Interviewer: The target is a HIT family protein from Marinilactibacillus: MTDNVFAKIVAGEIPARKIYENEHVIAIMDLSQVTKGHTLVITKKQVRNIFDYDEELASNVFAAIPKIAKAIKNHNPEVKGLNILMNNEAVASQTVFHSHIHLLPRYGENDGFGLKWEDHSSDYTSEELDDIKANLIKALEGVK

The starting minibinder is: GDEEIEEILERLINRVAAYIYILQWLLQEARKNGDEEKIEKIEEALEELQEAEKELIEILIKR

In silico complex, binder last:
Amino acid sequence: MTDNVFAKIVAGEIPARKIYENEHVIAIMDLSQVTKGHTLVITKKQVRNIFDYDEELASNVFAAIPKIAKAIKNHNPEVKGLNILMNNEAVASQTVFHSHIHLLPRYGENDGFGLKWEDHSSDYTSEELDDIKANLIKALEGVK
Amino acid sequence: GDEEIEEILERLINRVAAYIYILQWLLQEARKNGDEEKIEKIEEALEELQEAEKELIEILIKR
Repeated sequence: MTDNVFAKIVAGEIPARKIYENEHVIAIMDLSQVTKGHTLVITKKQVRNIFDYDEELASNVFAAIPKIAKAIKNHNPEVKGLNILMNNEAVASQTVFHSHIHLLPRYGENDGFGLKWEDHSSDYTSEELDDIKANLIKALEGVK
Repeated sequence: GDEEIEEILERLINRVAAYIYILQWLLQEARKNGDEEKIEKIEEALEELQEAEKELIEILIKR
């Protein structure tokens, strides 16, 4: 965990185009620019992903995000929307195991990003959905 | 154990991701300078590292 690229960027050992910084996060331009203005919000604390957040970290990180998001939207009148995503674990496309949140400005079709969502609602009976609900509620009761 | 192997894979993935980032930064500098030979060499190295990253991720996912 200690020698990942985002930890090095936070420490100032690797350069980045930083647009924001406070006590808890930095915001930098992602080098891939999936959409124009693609920004990463990176925690200064070395935590792997959402499963390692406590309430204090979550509050401080999210407190910064709306300001950065508004700046992204306002910097270019062509920005029509924003996707915010956090990839948690390799199966969800996390490739650096240090918490970072993508802010992707949206310009319309063919702007460089797209969501692929398949509707699988027909795979489930009402009883199966109620069982899933009950298991989720039970699991939530075990989380502090 | 299996947890030790996952930690090794994750450290390797983090290291490969760092090299990819550094090369992407150097690629931007090469493009700014118009250095066509350097651009080509860096792009080739990035392709190799990105393929390695994908393979390591696939191994980690399949565990």

Designer: Every structure and binding outcome here is computed, and none is measured.

Interviewer: True or false: the binder mutations p.Glu10Lys + p.Ile22Val weaken binding.

Designer: False; predicted binding barely shifts, so the starting design remains the baseline. Lys10 trades a salt bridge to target Arg48 for one to target Glu89, perhaps offsetting repulsion from that arginine. Val22 only grazes target Ile14.

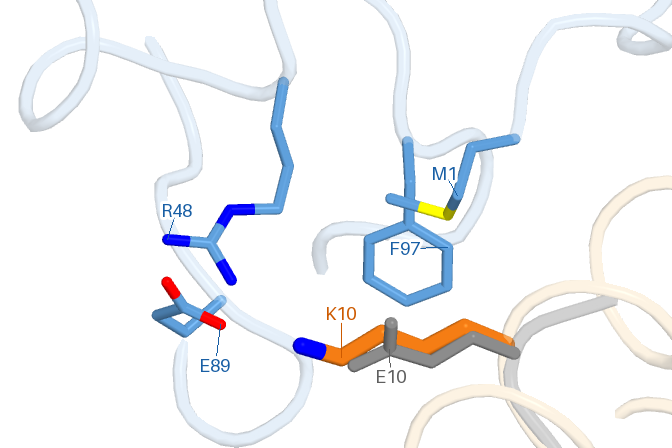
Binder p.Glu10Lys is shown with the old side chain gray, the new one orange, and target residues including Arg48, Glu89 and Phe97 blue. These views use one predicted model apiece and draw its polar contacts as dashes; some don't hold up in repeat predictions, and the text doesn't count them.

Interviewer: Rank p.Glu10Lys alone against the baseline.

Designer: They look equivalent in the predictions. The bridge to target Arg48 goes again, contact with target Phe97 stays, and binder Arg15 pairs with target Asp3. The original bridge seems dispensable.

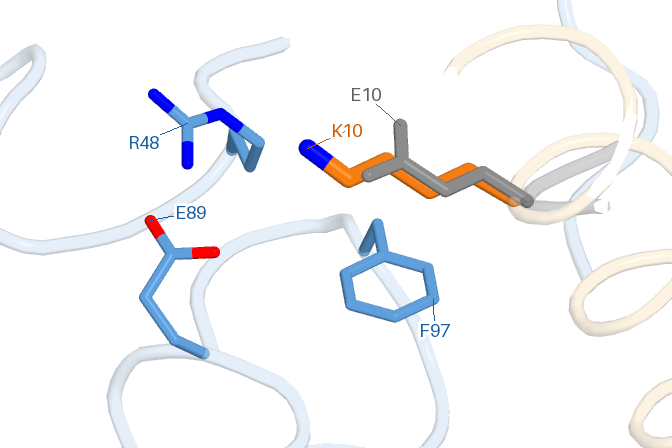
Binder p.Glu10Lys appears with target Arg48, Glu89 and Phe97.

Interviewer: Your verdict on p.Ala18Ile: tighter, looser or the same?

Designer: Tighter, as modelled, and it becomes the baseline. On the first helix, alanine reaches only target Val5, while isoleucine also meets target Asp3, Asn4 and Lys8. Filling that space probably helps, although binder Glu53 slips from target Thr95.

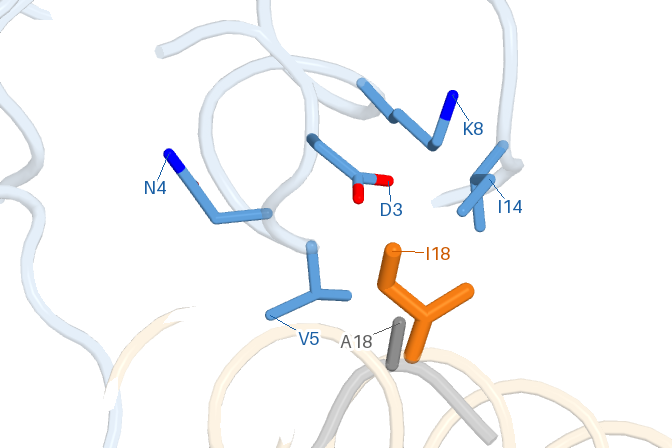
Binder p.Ala18Ile appears with target Asp3, Asn4, Val5, Lys8 and Ile14.

Interviewer: Relative to that baseline, is p.Ile13Phe + p.Tyr21Trp + p.Glu53Thr tighter or looser?

Designer: Looser, by prediction. Phe13 still meets target Phe97, Trp21 adds target Ala16 and Ile28, and Thr53 has no lasting contact. The broader contact doesn't explain the decline, and no mutation is isolated.

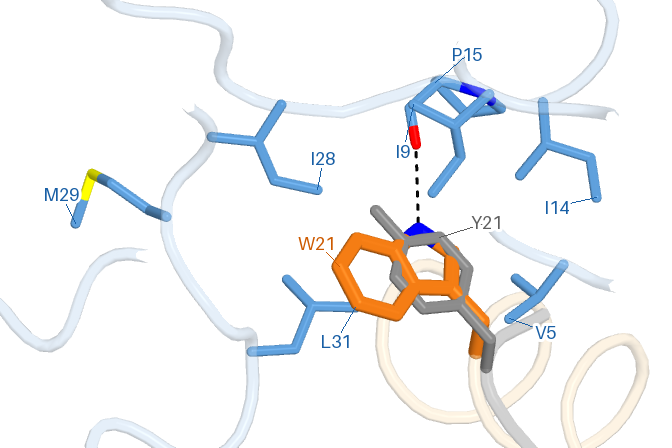
Binder p.Tyr21Trp appears with target Val5, Ile9, Ile14, Ile28 and Leu31.

Interviewer: Does p.Asn14Leu + p.Ile57Thr favour binding or disfavour it?

Designer: It strongly disfavours predicted binding. No reliable bound arrangement emerges, so the new contacts are unknown. Leucine cannot reproduce Asn14's side-chain hydrogen bond to the backbone of target Phe97, and threonine offers less hydrophobic surface for target Ala90 and Thr95. Either could matter.

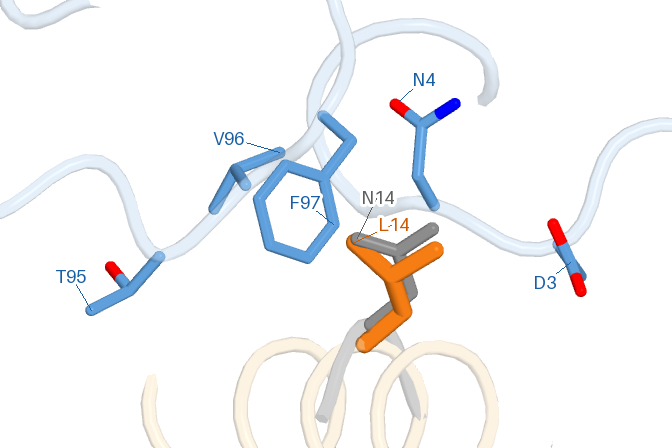
Binder p.Asn14Leu appears with target Asn4, Thr95 and Phe97.

Interviewer: True or false: p.Tyr21Leu + p.Glu53Lys weakens binding.

Designer: True, it is predicted to be far weaker, and the binder cannot be placed with confidence. Tyr21 normally lies against target Val5, Ile9, Ile14 and Leu31 and hydrogen-bonds to the backbone of target Pro15. Losing that is a plausible cause, though the charge reversal at binder position 53 may contribute.

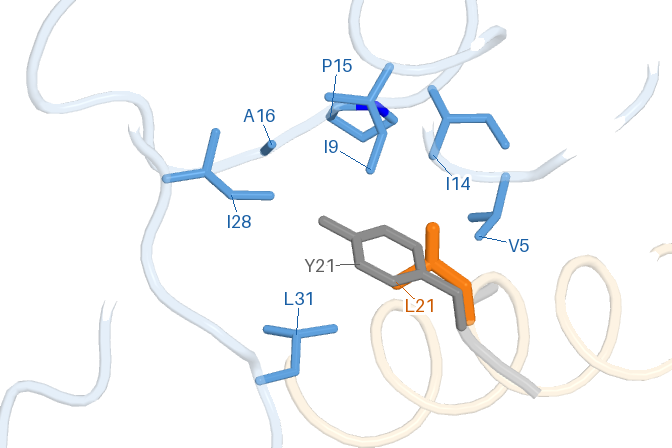
Binder p.Tyr21Leu appears with target Val5, Ile9, Ile14, Pro15 and Leu31.

Interviewer: Which binds more strongly, p.Ile18Tyr or the baseline?

Designer: The baseline, in the predictions. Tyrosine keeps target Val5 and Lys8 and gains Ile14, but leaves target Asp3 and Asn4. A bulky ring may fit this spot less well.

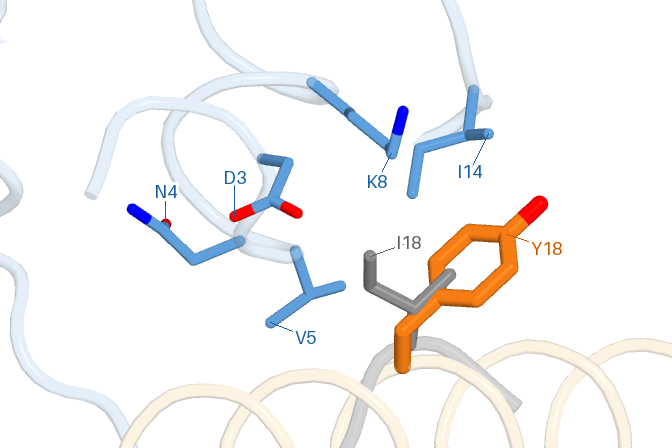
Binder p.Ile18Tyr appears with target Asp3, Asn4, Val5, Lys8 and Ile14.

Interviewer: Your verdict on p.Ile18Glu + p.Arg31Lys + p.Ile57Met?

Designer: Tighter, as computed, and all three enter the baseline. Glu18 touches target Val5 and Ile14 and forms a salt bridge with target Lys8, despite the like charge of target Asp3 nearby. On the second helix, flexible Met57 keeps target Ala90 and Thr95 and adds Ser93. Lys31 makes no lasting contact. The credit can't be divided.

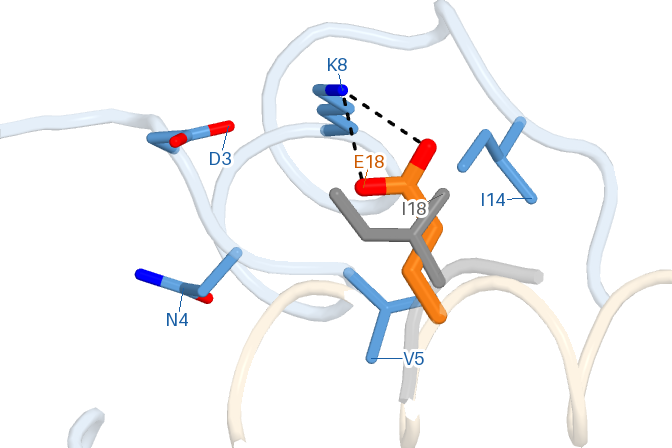
Binder p.Ile18Glu appears with target Asp3, Val5, Lys8 and Ile14.

Interviewer: Is p.Asn14Phe + p.Glu18Lys tighter or looser than this baseline?

Designer: Much looser, by prediction. Phe14 loses the hydrogen bond to target Phe97's backbone, and Lys18 pairs with target Asp3 instead of Lys8. Binder Ile13 also loses target Phe97. The new salt bridge apparently cannot compensate.

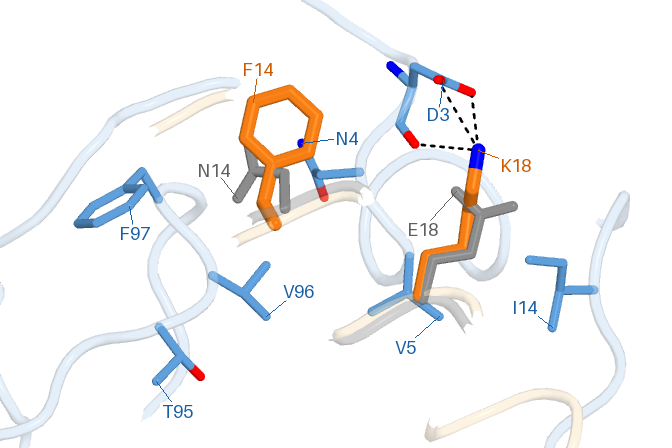
Binder p.Asn14Phe + p.Glu18Lys appears with target Asp3, Asn4, Val5 and Phe97.

Interviewer: Does p.Glu10Phe + p.Ile13Val + p.Tyr21Phe favour binding or disfavour it?

Designer: The predictions strongly disfavour it. Phe10 touches target Arg48 without a salt bridge, and Val13 keeps its predecessor's partners. Phe21 stays on the hydrophobic patch but lacks the hydroxyl that bonds to target Pro15. That loss is a suspect, though this trial doesn't isolate it.

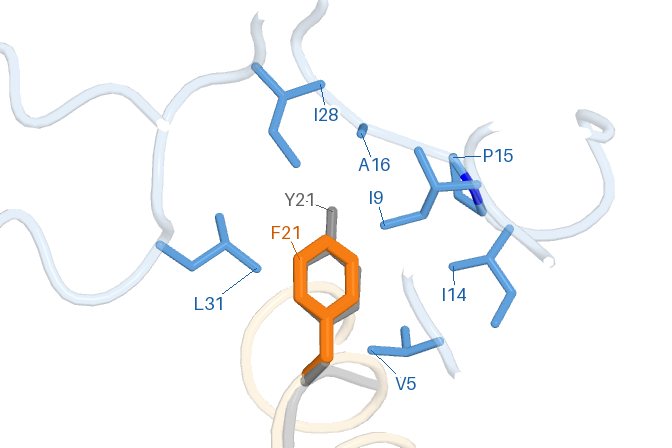
Binder p.Tyr21Phe appears with target Val5, Ile9, Ile14, Pro15 and Leu31.

Interviewer: True or false: p.Asn14Asp + p.Glu18Gly + p.Glu53Arg weakens binding.

Designer: True, modelled binding weakens. Asp14 keeps the bond to target Phe97, and Arg53 still meets target Thr95. Gly18, however, gives up target Lys8 and Ile14 and merely brushes Val5. Glycine may also destabilise the helix.

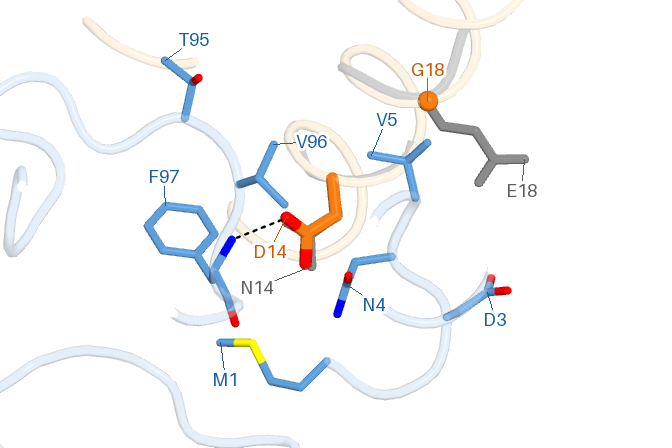
Binder p.Asn14Asp + p.Glu18Gly appears with target Asp3, Asn4, Val5 and Phe97.

Interviewer: Rank p.Glu18Asp against the baseline.

Designer: The baseline is predicted to bind far more strongly. Aspartate retains the bridge to target Lys8 and gains a hydrogen bond to target Val5's backbone, but loses packing against target Lys8 and Ile14. It is shorter and less suited to helices, and may hold its charge awkwardly near target Asp3. Charge alone seems insufficient.

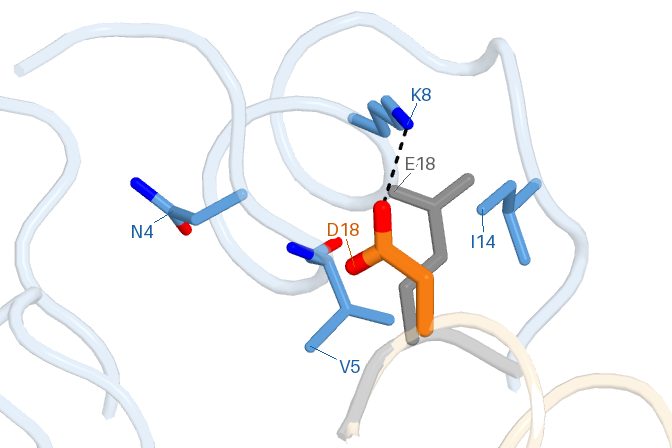
Binder p.Glu18Asp appears with target Asn4, Val5, Lys8 and Ile14.

Interviewer: Your verdict on p.Gln24His + p.Glu53Ser?

Designer: Looser, as modelled. His24 keeps target Leu31, and binder Trp25 gains a hydrogen bond to target Pro15's backbone, but little Ser53 no longer reaches target Thr95. Either that gap or histidine's different shape could be responsible.

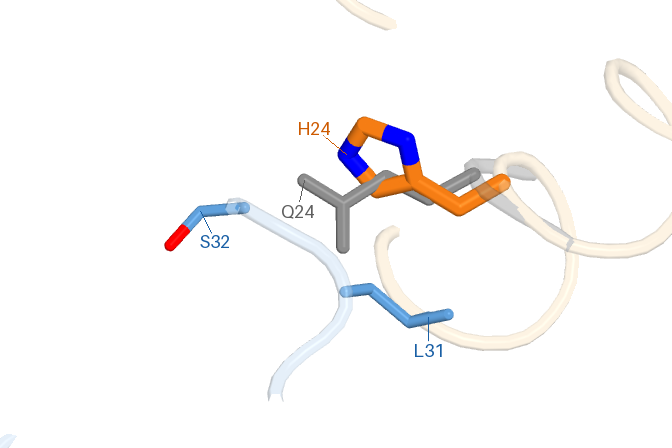
Binder p.Gln24His appears with target Leu31 and Ser32.

Interviewer: Is p.Leu12Gln + p.Glu53Gln tighter or looser than the baseline?

Designer: Tighter, by prediction, and both carry forward. Gln53 meets target Thr95 as glutamate does, but without the charge, while Gln12 has no stable target partner. Elsewhere, binder Gln24 gains a hydrogen bond to target Ser32, and binder Gln28 one to target Leu31's backbone. Either mutation might subtly reseat the binder.

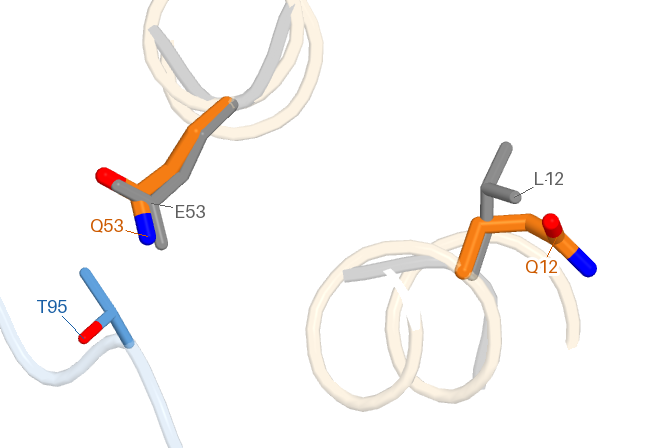
Binder p.Leu12Gln + p.Glu53Gln appears with target Thr95.

Interviewer: Does p.Glu18Trp + p.Met57Gly favour binding or disfavour it?

Designer: It heavily disfavours computed binding. Trp18 still touches target Val5, Lys8 and Ile14 but cannot form the salt bridge. Gly57 abandons target Ser93 and Thr95 and scarcely reaches Ala90. Both helices lose interactions, so the blame may be shared.

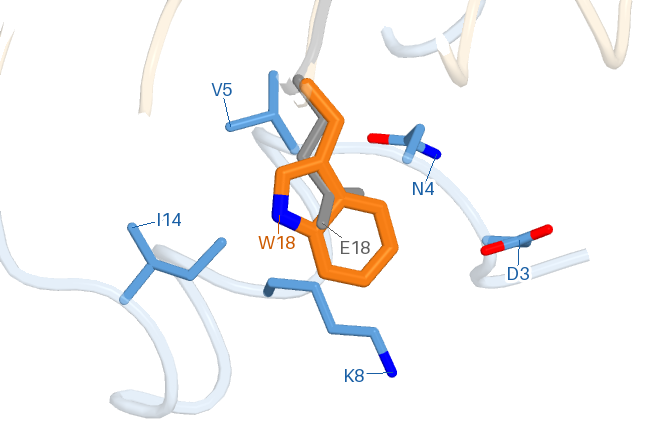
Binder p.Glu18Trp appears with target Val5, Lys8 and Ile14.

Interviewer: True or false: p.Leu23Gly + p.Asn33Ala weakens binding.

Designer: False; expected binding hardly moves, and the baseline stays. Neither position steadily touches the target, before or after. Binder Gln28 loses its bond to target Leu31, which suggests that bond is not essential.

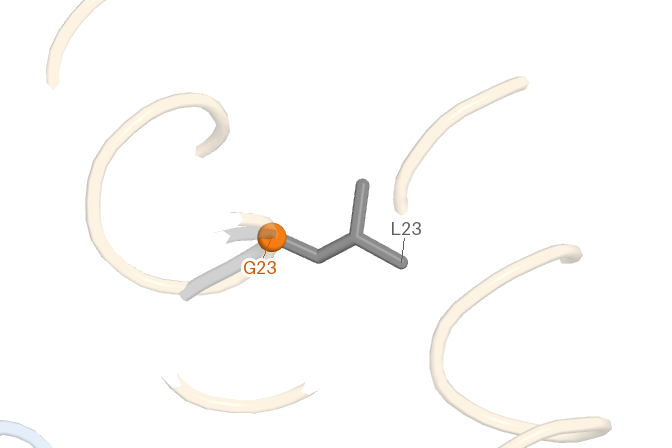
Binder p.Leu23Gly appears with no target residue near enough to draw.

Interviewer: Which binds more strongly, p.Glu10Met + p.Glu18Ala + p.Tyr21Asn or the baseline?

Designer: The baseline, by a wide predicted margin. Met10 and Ala18 forfeit the bridges to target Arg48 and Lys8, and binder Arg15 loses its bridge to target Asp3. Asn21 touches only target Val5, giving up most of the hydrophobic patch and the backbone bond. These losses probably add up.

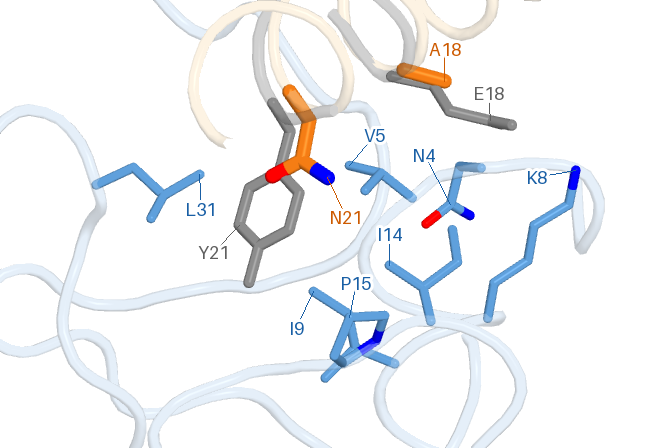
Binder p.Glu18Ala + p.Tyr21Asn appears with target Val5, Lys8, Ile9, Ile14, Pro15 and Leu31.

Interviewer: Your verdict on p.Arg15Tyr?

Designer: About the same, as predicted, so Arg15 stays. Tyrosine only skims target Asp3, where arginine forms a salt bridge. That pairing seems to contribute little.

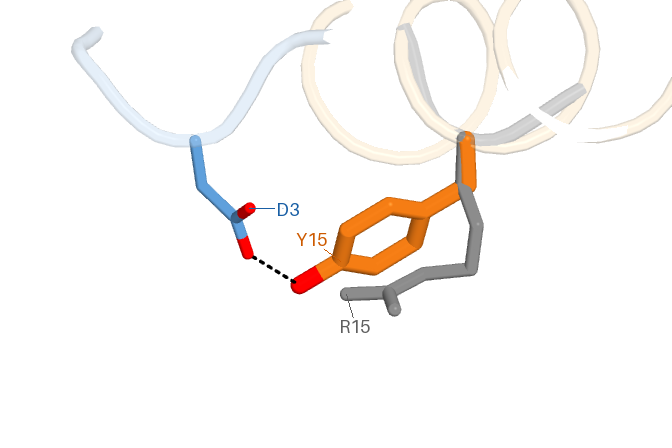
Binder p.Arg15Tyr appears with target Asp3.

Interviewer: Which design is best overall?

Designer: The one carrying p.Leu12Gln + p.Ala18Glu + p.Arg31Lys + p.Glu53Gln + p.Ile57Met. It is predicted to bind far better than the start, with a confidently modelled interface: GDEEIEEILERQINRVAEYIYILQWLLQEAKKNGDEEKIEKIEEALEELQEAQKELMEILIKR

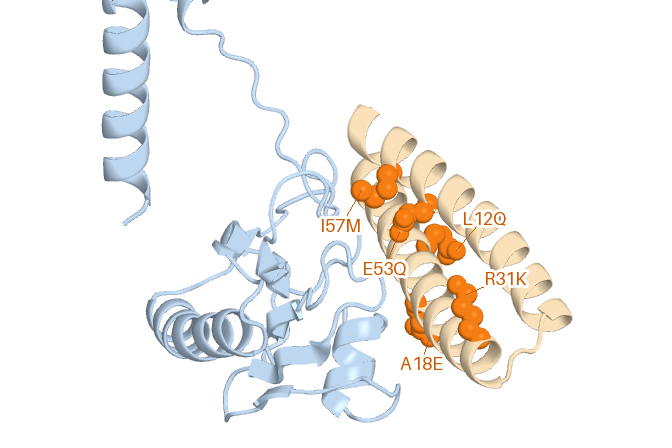
The final complex shows the target in pale blue and the binder in pale orange, with side chains that differ from the start as orange spheres.

Interviewer: What does this target want from a binder?

Designer: On the binder's first helix, the predictions favour Tyr21, with its ring against target Val5, Ile9, Ile14 and Leu31 and its hydroxyl bonded to target Pro15. They also favour Asn14, a small polar partner for target Phe97's backbone. Every replacement at either position fares worse, though always alongside other mutations.

Binder position 18 seems to need a medium-sized side chain that fits against target Val5 and Lys8. Isoleucine beats alanine, and the best design has glutamate. Binder Ile13 and Trp25 supply further packing, while Gln24 and Gln28 offer hydrogen bonds.

On the second helix, the predictions favour neutral Gln53 and long, hydrophobic Met57 against the target loop spanning Ala90 to Thr95, supported by binder Leu60 and Ile61. They argue against aspartate or bulky rings at binder position 18 and, less directly, against small residues at 18, 53 and 57. The salt bridges from binder Glu10 and Arg15 each look expendable, so close fit and the backbone bonds from Asn14 and Tyr21 appear more worth preserving.